# Mutating a nanobody against a CopG-family protein

The target is a ribbon-helix-helix protein of the CopG family from Desulfolutivibrio. Its site spans strands, loops and helices, mixing aromatic side chains and accessible backbone with charged residues.

Target sequence: MNAYPALFERNEKGGFVVSFPDLPGCFTEGDTEVEAMTMAVDAMDGYLGLLRSNGEDVPVPSPLSGVAVPPGGFLALVPVPGNDPEPIPVRISVSINQKLLTDIDRRAKREGMTRSGFLAAGARQLLRQLQE

Starting nanobody: QVQLVESGGGLVQAGGSLRLSCAASGSTFIFDYMGWYRQAPGKQRDFLAVISSDGNPLYADSVKGRFTISRDNAKNTAYLQMNSLKVEDTAVYYCAAYGRSSRLSLYWGQGTQVTVSS

Predicted complex (target, then binder):
């Protein structure tokens, strides 16, 4: 199982801001420790996905013992989702508005993605947003 | 095409101040987080400050009280006011922008040199 250390620090409103020493630029927030952890998993997953889609190497996680803890904060390991064996793709049939599908295909091609890749990325993003 | 362009770097004497700007051009959306990092030669890129789209900042302990981050969402620009600069603040300063809510995205600027002389 891969996991990255994360720093959980109190903000001025009593919630938490989460940062990742190994993943510069990856941040999120939560009002509670549990919410902050949930948001951290989602933020990290999106960040790693961006690195992979750009052809960039995913950083090696630092051990917890190697990460300094600021006063009033704490460290936790944030597990990488989808450490399970990759599932076999399932073929499905969907109905989509013709104009929307045209826009999807045009944008997917511009981004170097397949139709199914674009749809999966969009669904993944929406699932993350709904778990806020 | 989104680009982050840093400005405001340069040479300053110890004890002086600089204000860095990071403008996100080509973006039609507001990033959830904009932040600043710095990298001295031979070192890892260090976190300095980040600010949410709601204006909530977080600072690294090493710069608390000296640096202030802000952003102007209408201009899609983040700022870093750096006061009481020390020779150890000498580095290349990088802006980062991370989005999840509207579009999953991560952008980095090319960096701006800040040199603090004694």
């Amino acid at each position: 199982m891969n996991a990255y250390p994360a720093l959980f620090e109190r903000n001025e409103k009593g919630g938490f801001v989460v940062s990742f020493p190994d993943l510069p630029g990856c941040f999120t927030e939560g009002d509670t420790e549990v919410e902050a952890m949930t948001m951290a998993v989602d933020a990290m997953d999106g960040y790693l996905g961006l690195l992979r889609s750009n052809g960039e190497d995913v950083p090696v996680p630092s051990p917890l013992s190697g990460v300094a803890v600021p006063p009033g904060g704490f460290l936790a390991l944030v597990p990488v989702p989808g450490n399970d064996p990759e599932p076999i793709p399932v073929r499905i049939s969907v109905s989509i508005n013709q104009k929307l599908l045209t826009d999807i295909d045009r944008r997917a091609k511009r981004e170097g993605m397949t139709r199914s890749g674009f749809l999966a990325a969009g669904a993944r993003q929406l699932l993350r947003q709904l778990q806020e | 095409q989104v680009q982050l362009v840093e400005s405001g770097g340069g040479l300053v004497q110890a004890g002086g101040s600089l204000r860095l700007s990071c403008a996100a051009s080509g973006s039609t959306f507001i990033f959830d987080y904009m932040g600043w990092y710095r990298q001295a030669p031979g070192k890892q890129r260090d976190f300095l400050a980040v600010i949410s789209s709601d204006g909530n900042p977080l600072y690294a302990d090493s710069v608390k009280g000296r640096f202030t981050i802000s952003r102007d969402n209408a201009k899609n620009t983040a700022y870093l006011q750096m006061n009481s600069l020390k020779v150890e603040d000498t580095a290349v300063y990088y802006c980062a922008a991370y989005g999840r809510s509207s579009r999953l995205s991560l952008y980095w600027g090319q960096g701006t040199q800040v040199t603090v002389s004694s």

Numbering is sequential along each chain, not an antibody scheme, and all mutations are in the binder. Every structure and binding outcome here is computed, not measured.

## Variant 1: Phe33, Asn98, Phe104

Taken as a whole, the variant with phenylalanine in place of Tyr33, asparagine in place of Tyr98 and phenylalanine in place of Leu104 is predicted to bind more tightly than the start. It becomes the working design.

In CDR1, Phe33 still lies against target Phe27, Thr28 and Glu29, minus a backbone hydrogen bond. In CDR3, Asn98 gives up tyrosine's packing and bonds to the backbone of target Gly25 instead of Ala43. Phe104 adds target Tyr47 to its contacts with Gly46 and Leu50. That aromatic pairing may help, but the pose also shifts, and no single mutation can take the credit.

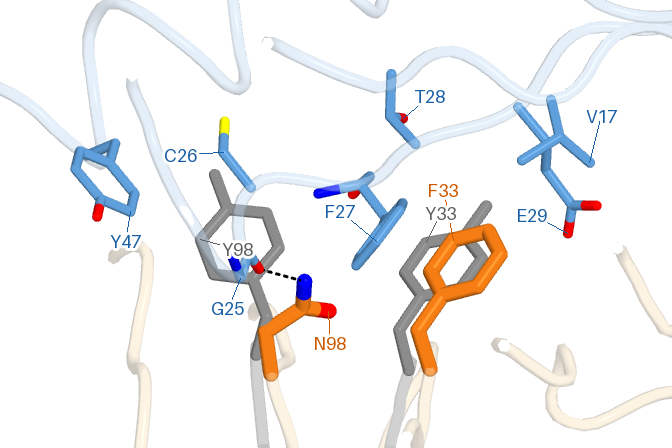
Phenylalanine in place of Tyr33 and asparagine in place of Tyr98 (old gray, new orange), with target Gly25, Phe27 and Glu29 in blue. The close-ups each come from a single predicted structure, whose polar contacts are dashed; only those that persist from model to model count as bonds in the text.

## Variant 2: His33, His98

Introduced into the binder, histidines in place of Phe33 and Asn98 severely compromise predicted affinity. No reliable pose emerges. Histidine's smaller, polar ring may be a poor partner for target Phe27, which Phe33 covers in the working design.

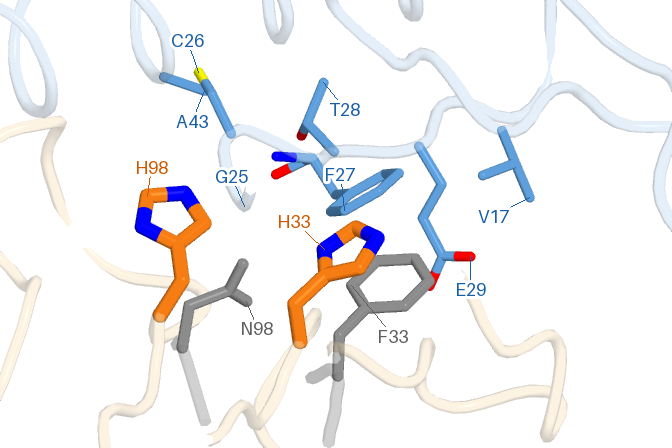
Histidines in place of Phe33 and Asn98, near target Gly25 and Phe27.

## Variant 3: Glu33, Ile52, Phe106

Basically, glutamate in place of Phe33, isoleucine in place of Ser52 and phenylalanine in place of Leu106 push predicted binding sharply downward. The pose is uncertain, but Glu33 could repel target Glu29, which CDR2's Ser52 only grazes. Phe106 could crowd leucine's spot against target Gly25 and Tyr47.

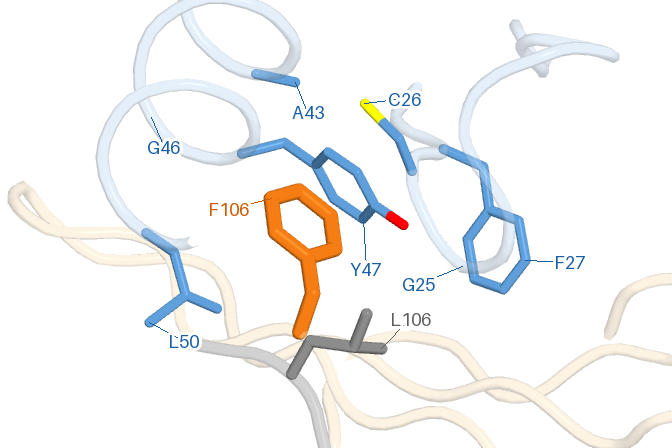
Phenylalanine in place of Leu106, near target Gly25 and Tyr47.

## Variant 4: Tyr33, Asn58, Gly98

The variant with tyrosine in place of Phe33, asparagine in place of Leu58 and glycine in place of Asn98 is expected to bind far less tightly than the working design. It cannot be placed confidently. Plausible costs are CDR2's nonpolar contact with target Val17, made by Leu58, and Asn98's bond to target Gly25.

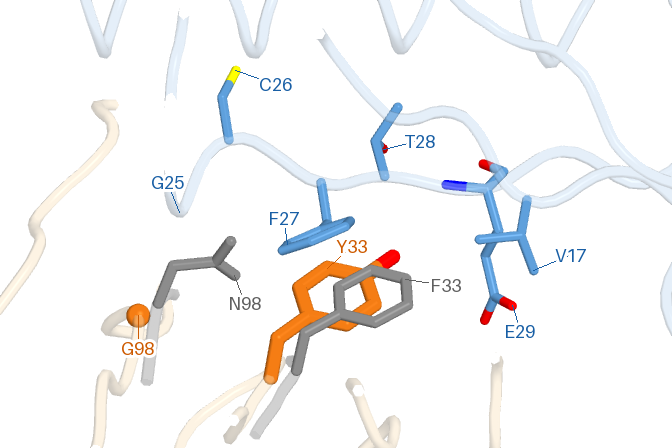
Tyrosine in place of Phe33 and glycine in place of Asn98, near target Gly25 and Phe27.

## Variant 5: Ile33, Ile98, Glu104

With isoleucines in place of Phe33 and Asn98 and glutamate in place of Phe104, modelled affinity is badly compromised. There is no trustworthy pose to inspect, but both rings are gone, and a charge probably suits the patch around target Tyr47 and Leu50 poorly.

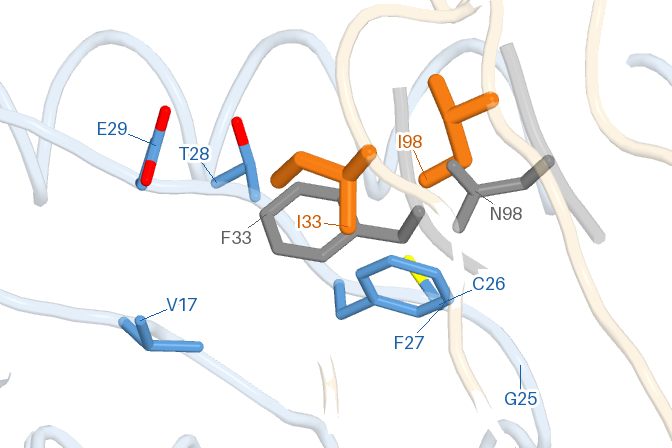
Isoleucines in place of Phe33 and Asn98, near target Gly25 and Phe27.

## Variant 6: Asp33, Leu56, Tyr104

Aspartate in place of Phe33, leucine in place of Asn56 and tyrosine in place of Phe104 drive expected binding far downward. The pose is unresolved. An acid beside target Glu29 is one suspect, though Asn56's contact with target Lys13 and Phe104's helix packing could also suffer.

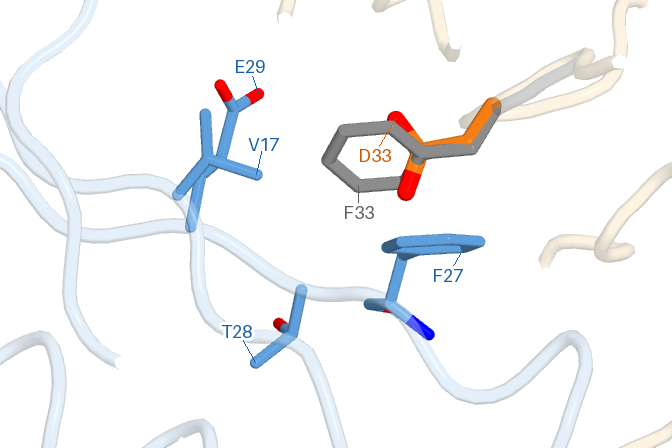
Aspartate in place of Phe33, overlaid on the earlier pose near target Phe27 and Glu29.

## Variant 7: Tyr33, Leu54, Val106

Taken together, tyrosine in place of Phe33, leucine in place of Asp54 and valine in place of Leu106 are predicted to loosen binding greatly. Leu54 removes a like-charge approach to target Glu29 but finds no lasting partner. Val106 keeps leucine's neighbors, while Tyr33 loses target Glu29 and Phe104 loses target Leu50. The lost packing may outweigh any electrostatic relief.

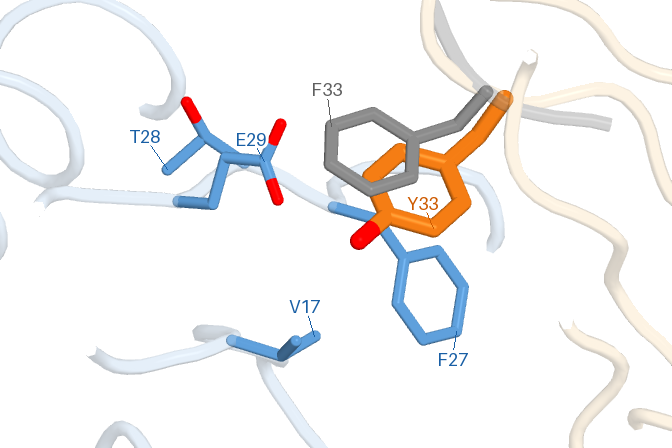
Tyrosine in place of Phe33, near target Phe27, Thr28 and Glu29.

## Variant 8: Phe98, Tyr101

Introducing phenylalanine in place of Asn98 and tyrosine in place of Ser101 compromises predicted affinity. Phe98 trades a backbone hydrogen bond for packing against target Gly25 and Phe27, and Tyr101 merely brushes target Gln129. Binder Arg100 gains contacts, but Phe104 leaves target Tyr47 and Leu50, and framework Tyr37 stops packing against target Gly25. The added bulk may displace its neighbors.

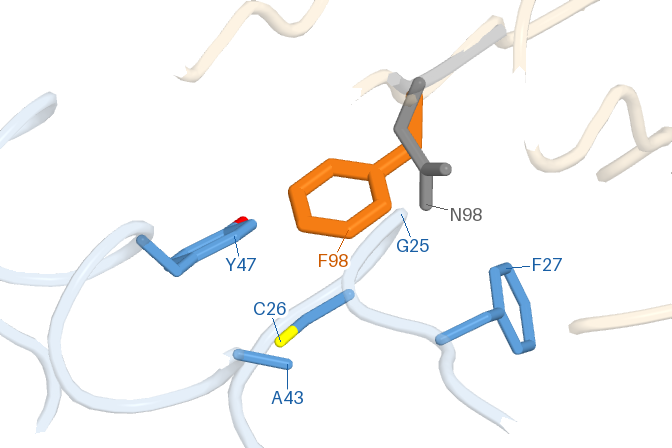
Phenylalanine in place of Asn98, near target Gly25, Phe27 and Tyr47.

## Variant 9: Ile33, Leu98

In short, isoleucine in place of Phe33 and leucine in place of Asn98 push computed binding steeply downward. No convincing pose remains. Being nonpolar is apparently not enough: isoleucine lacks a flat face for target Phe27, and leucine's side chain cannot hydrogen bond to target Gly25.

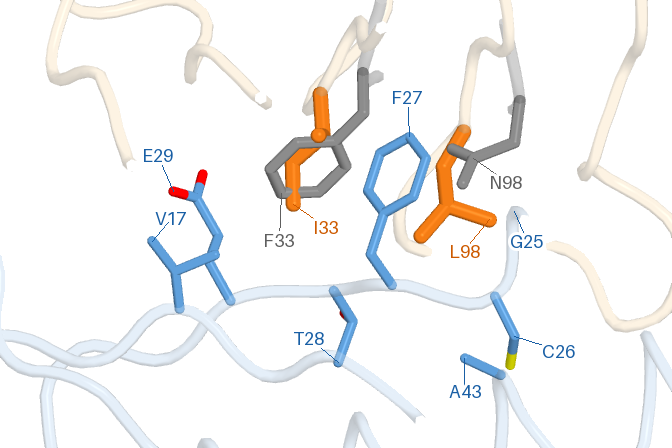
Isoleucine in place of Phe33 and leucine in place of Asn98, near target Gly25 and Phe27.

## Variant 10: Tyr33, Leu100, Ala104

A variant carrying tyrosine in place of Phe33, leucine in place of Arg100 and alanine in place of Phe104 is expected to bind much more weakly. Its placement is doubtful. Leucine cannot keep Arg100's salt bridge to target Asp42, and alanine presumably leaves target Gly46, Tyr47 and Leu50 less covered.

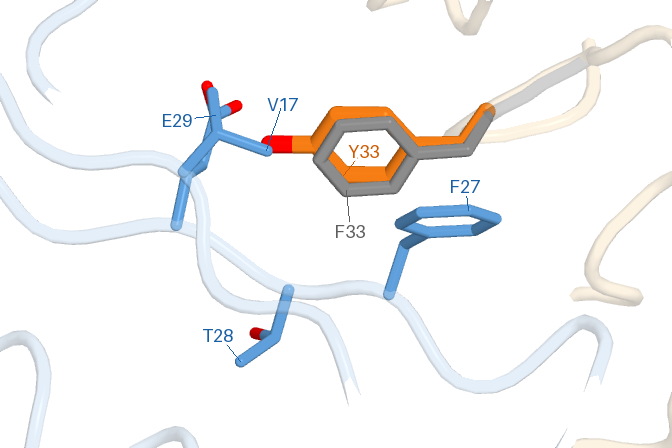
Tyrosine in place of Phe33, overlaid on the earlier pose near target Phe27 and Glu29.

## Variant 11: Asn54, Ile58

With asparagine in place of Asp54 and isoleucine in place of Leu58, predicted affinity is roughly conserved. Asn54 turns the like-charge approach to target Glu29 into a hydrogen bond, and Ile58 still touches target Glu9 and Val17. The tidier chemistry brings no clear gain, so variant 1 remains the working design.

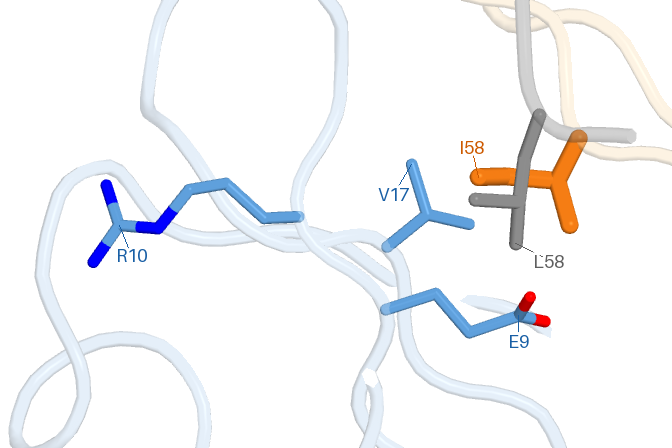
Isoleucine in place of Leu58, near target Glu9 and Val17.

## Variant 12: Met56, Arg99

Basically, methionine in place of Asn56 and arginine in place of Gly99 push predicted binding upward, and both carry forward. The longer Met56 reaches target Glu12 as well as Lys13. Arg99 has no consistent target partner, though replacing glycine might stiffen CDR3. Either mutation could be responsible.

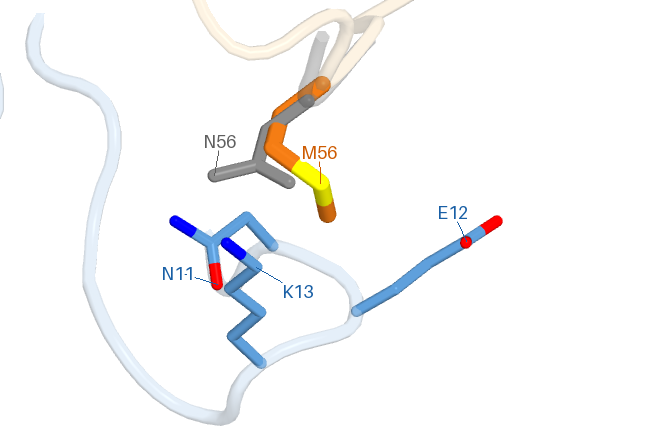
Methionine in place of Asn56, near target Glu12 and Lys13.

## Variant 13: Asp52, Ser104, Phe106

As a set, aspartate in place of Ser52, serine in place of Phe104 and phenylalanine in place of Leu106 leave predicted binding far weaker than the new working design's. Without a dependable pose, the reasons are guesses: Asp52 could repel target Glu29, and the other mutations could disrupt packing around target Tyr47.

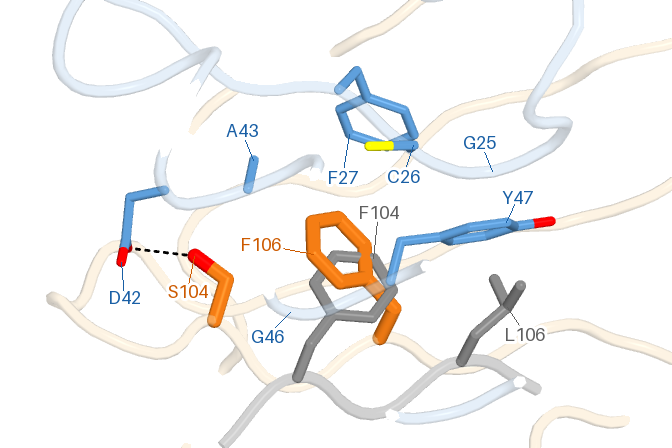
Phenylalanine in place of Leu106 and serine in place of Phe104, near target Gly25, Gly46 and Tyr47.

## Variant 14: Asp56, Tyr100, Leu103

Introduced together, aspartate in place of Met56, tyrosine in place of Arg100 and leucine in place of Arg103 improve modelled affinity. All three join the working design.

Tyr100 gives up the salt bridge to target Asp42 but settles against Thr28, Glu29 and Met39, hydrogen bonding to Glu29. Leu103 finds target Phe118 and Ala121, where arginine has no stable contact, and Phe104 adds target Cys26. This broader packing plausibly outweighs putting Asp56 near the like charge of target Glu12.

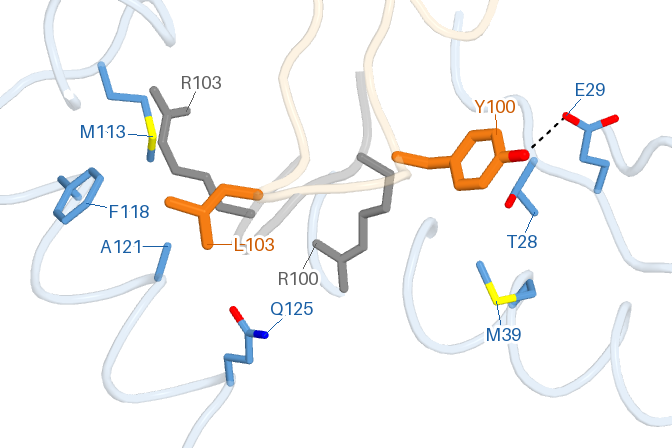
Tyrosine in place of Arg100 and leucine in place of Arg103, with the old binder overlaid on the new pose near target Glu29, Met39 and Phe118.

## Variant 15: Tyr33, Asn56, Gly103

Tyrosine in place of Phe33, asparagine in place of Asp56 and glycine in place of Leu103 send expected binding far downward. Tyr33 gains a hydrogen bond to target Glu29 but loses Val17, while binder Tyr100 loses its hold on that glutamate, so the tyrosines may compete. Gly103 abandons target Phe118 and Ala121. Asn56 swaps the like-charge approach for contact with target Lys13, apparently too little to compensate.

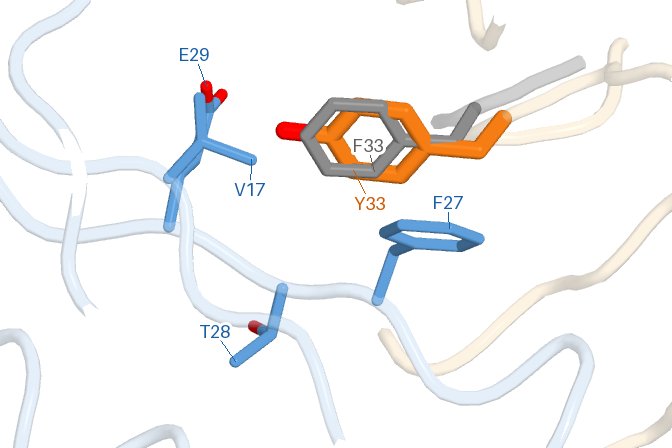
Tyrosine in place of Phe33, near target Val17, Phe27 and Glu29.

## Variant 16: Asn32, Lys52

The variant with asparagine in place of Asp32 and lysine in place of Ser52 is predicted to bind less tightly than the working design. CDR1 position 32 makes no persistent contact either way. Lys52 forms a salt bridge with target Glu29, but Tyr100 stops packing there and Phe104 loses target Cys26. The new bridge may cost more than it supplies.

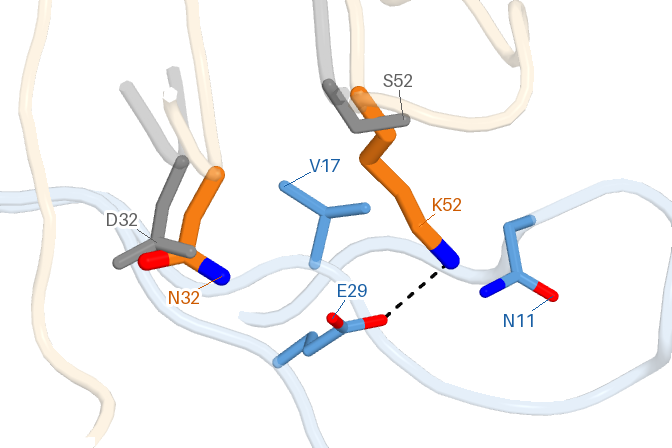
Lysine in place of Ser52 and asparagine in place of Asp32, with target Asn11, Val17 and Glu29.

## What the predictions favor

The best design is variant 14, which builds on variants 1 and 12. It is predicted to bind far better than the start, with moderate confidence in its interface.

Final nanobody: QVQLVESGGGLVQAGGSLRLSCAASGSTFIFDFMGWYRQAPGKQRDFLAVISSDGDPLYADSVKGRFTISRDNAKNTAYLQMNSLKVEDTAVYYCAANRYSSLFSLYWGQGTQVTVSS

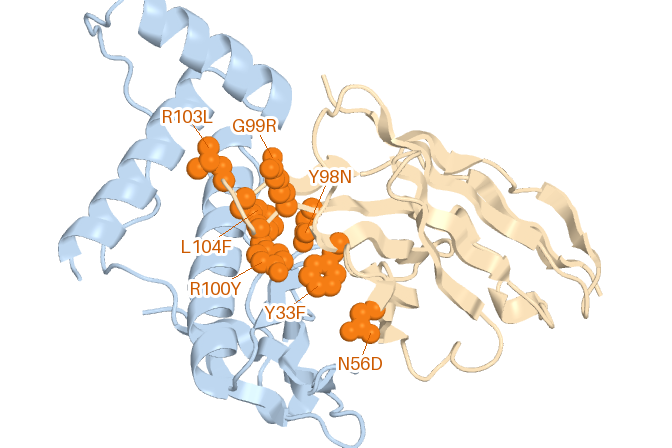
The final complex, with the target pale blue, the binder pale orange and side chains that differ from the start as orange spheres.

The predictions favor a largely aromatic cover over target Phe27, supplied by binder Phe33, Tyr37, Phe47 and Val50, with leucine or isoleucine at 58 against target Val17. In CDR3, they favor compact, polar Asn98 bonding to the backbone of target Gly25 and Phe27, and nonpolar Phe104 and Leu106 around target Tyr47. Tyr100 and Leu103 extend the packing to target Met39 and Phe118, and in the final model Arg99 pairs with target Glu111, though it also sits near Arg107.

They disfavor replacing Phe33, even with tyrosine, as well as replacing Phe104, resizing Leu106 or enlarging Ser52. Those mutations always come with others, so individual blame is an inference. Be wary, too, of adding polar bonds to target Glu29 at the expense of existing packing, a trade that accompanies weaker predicted binding here.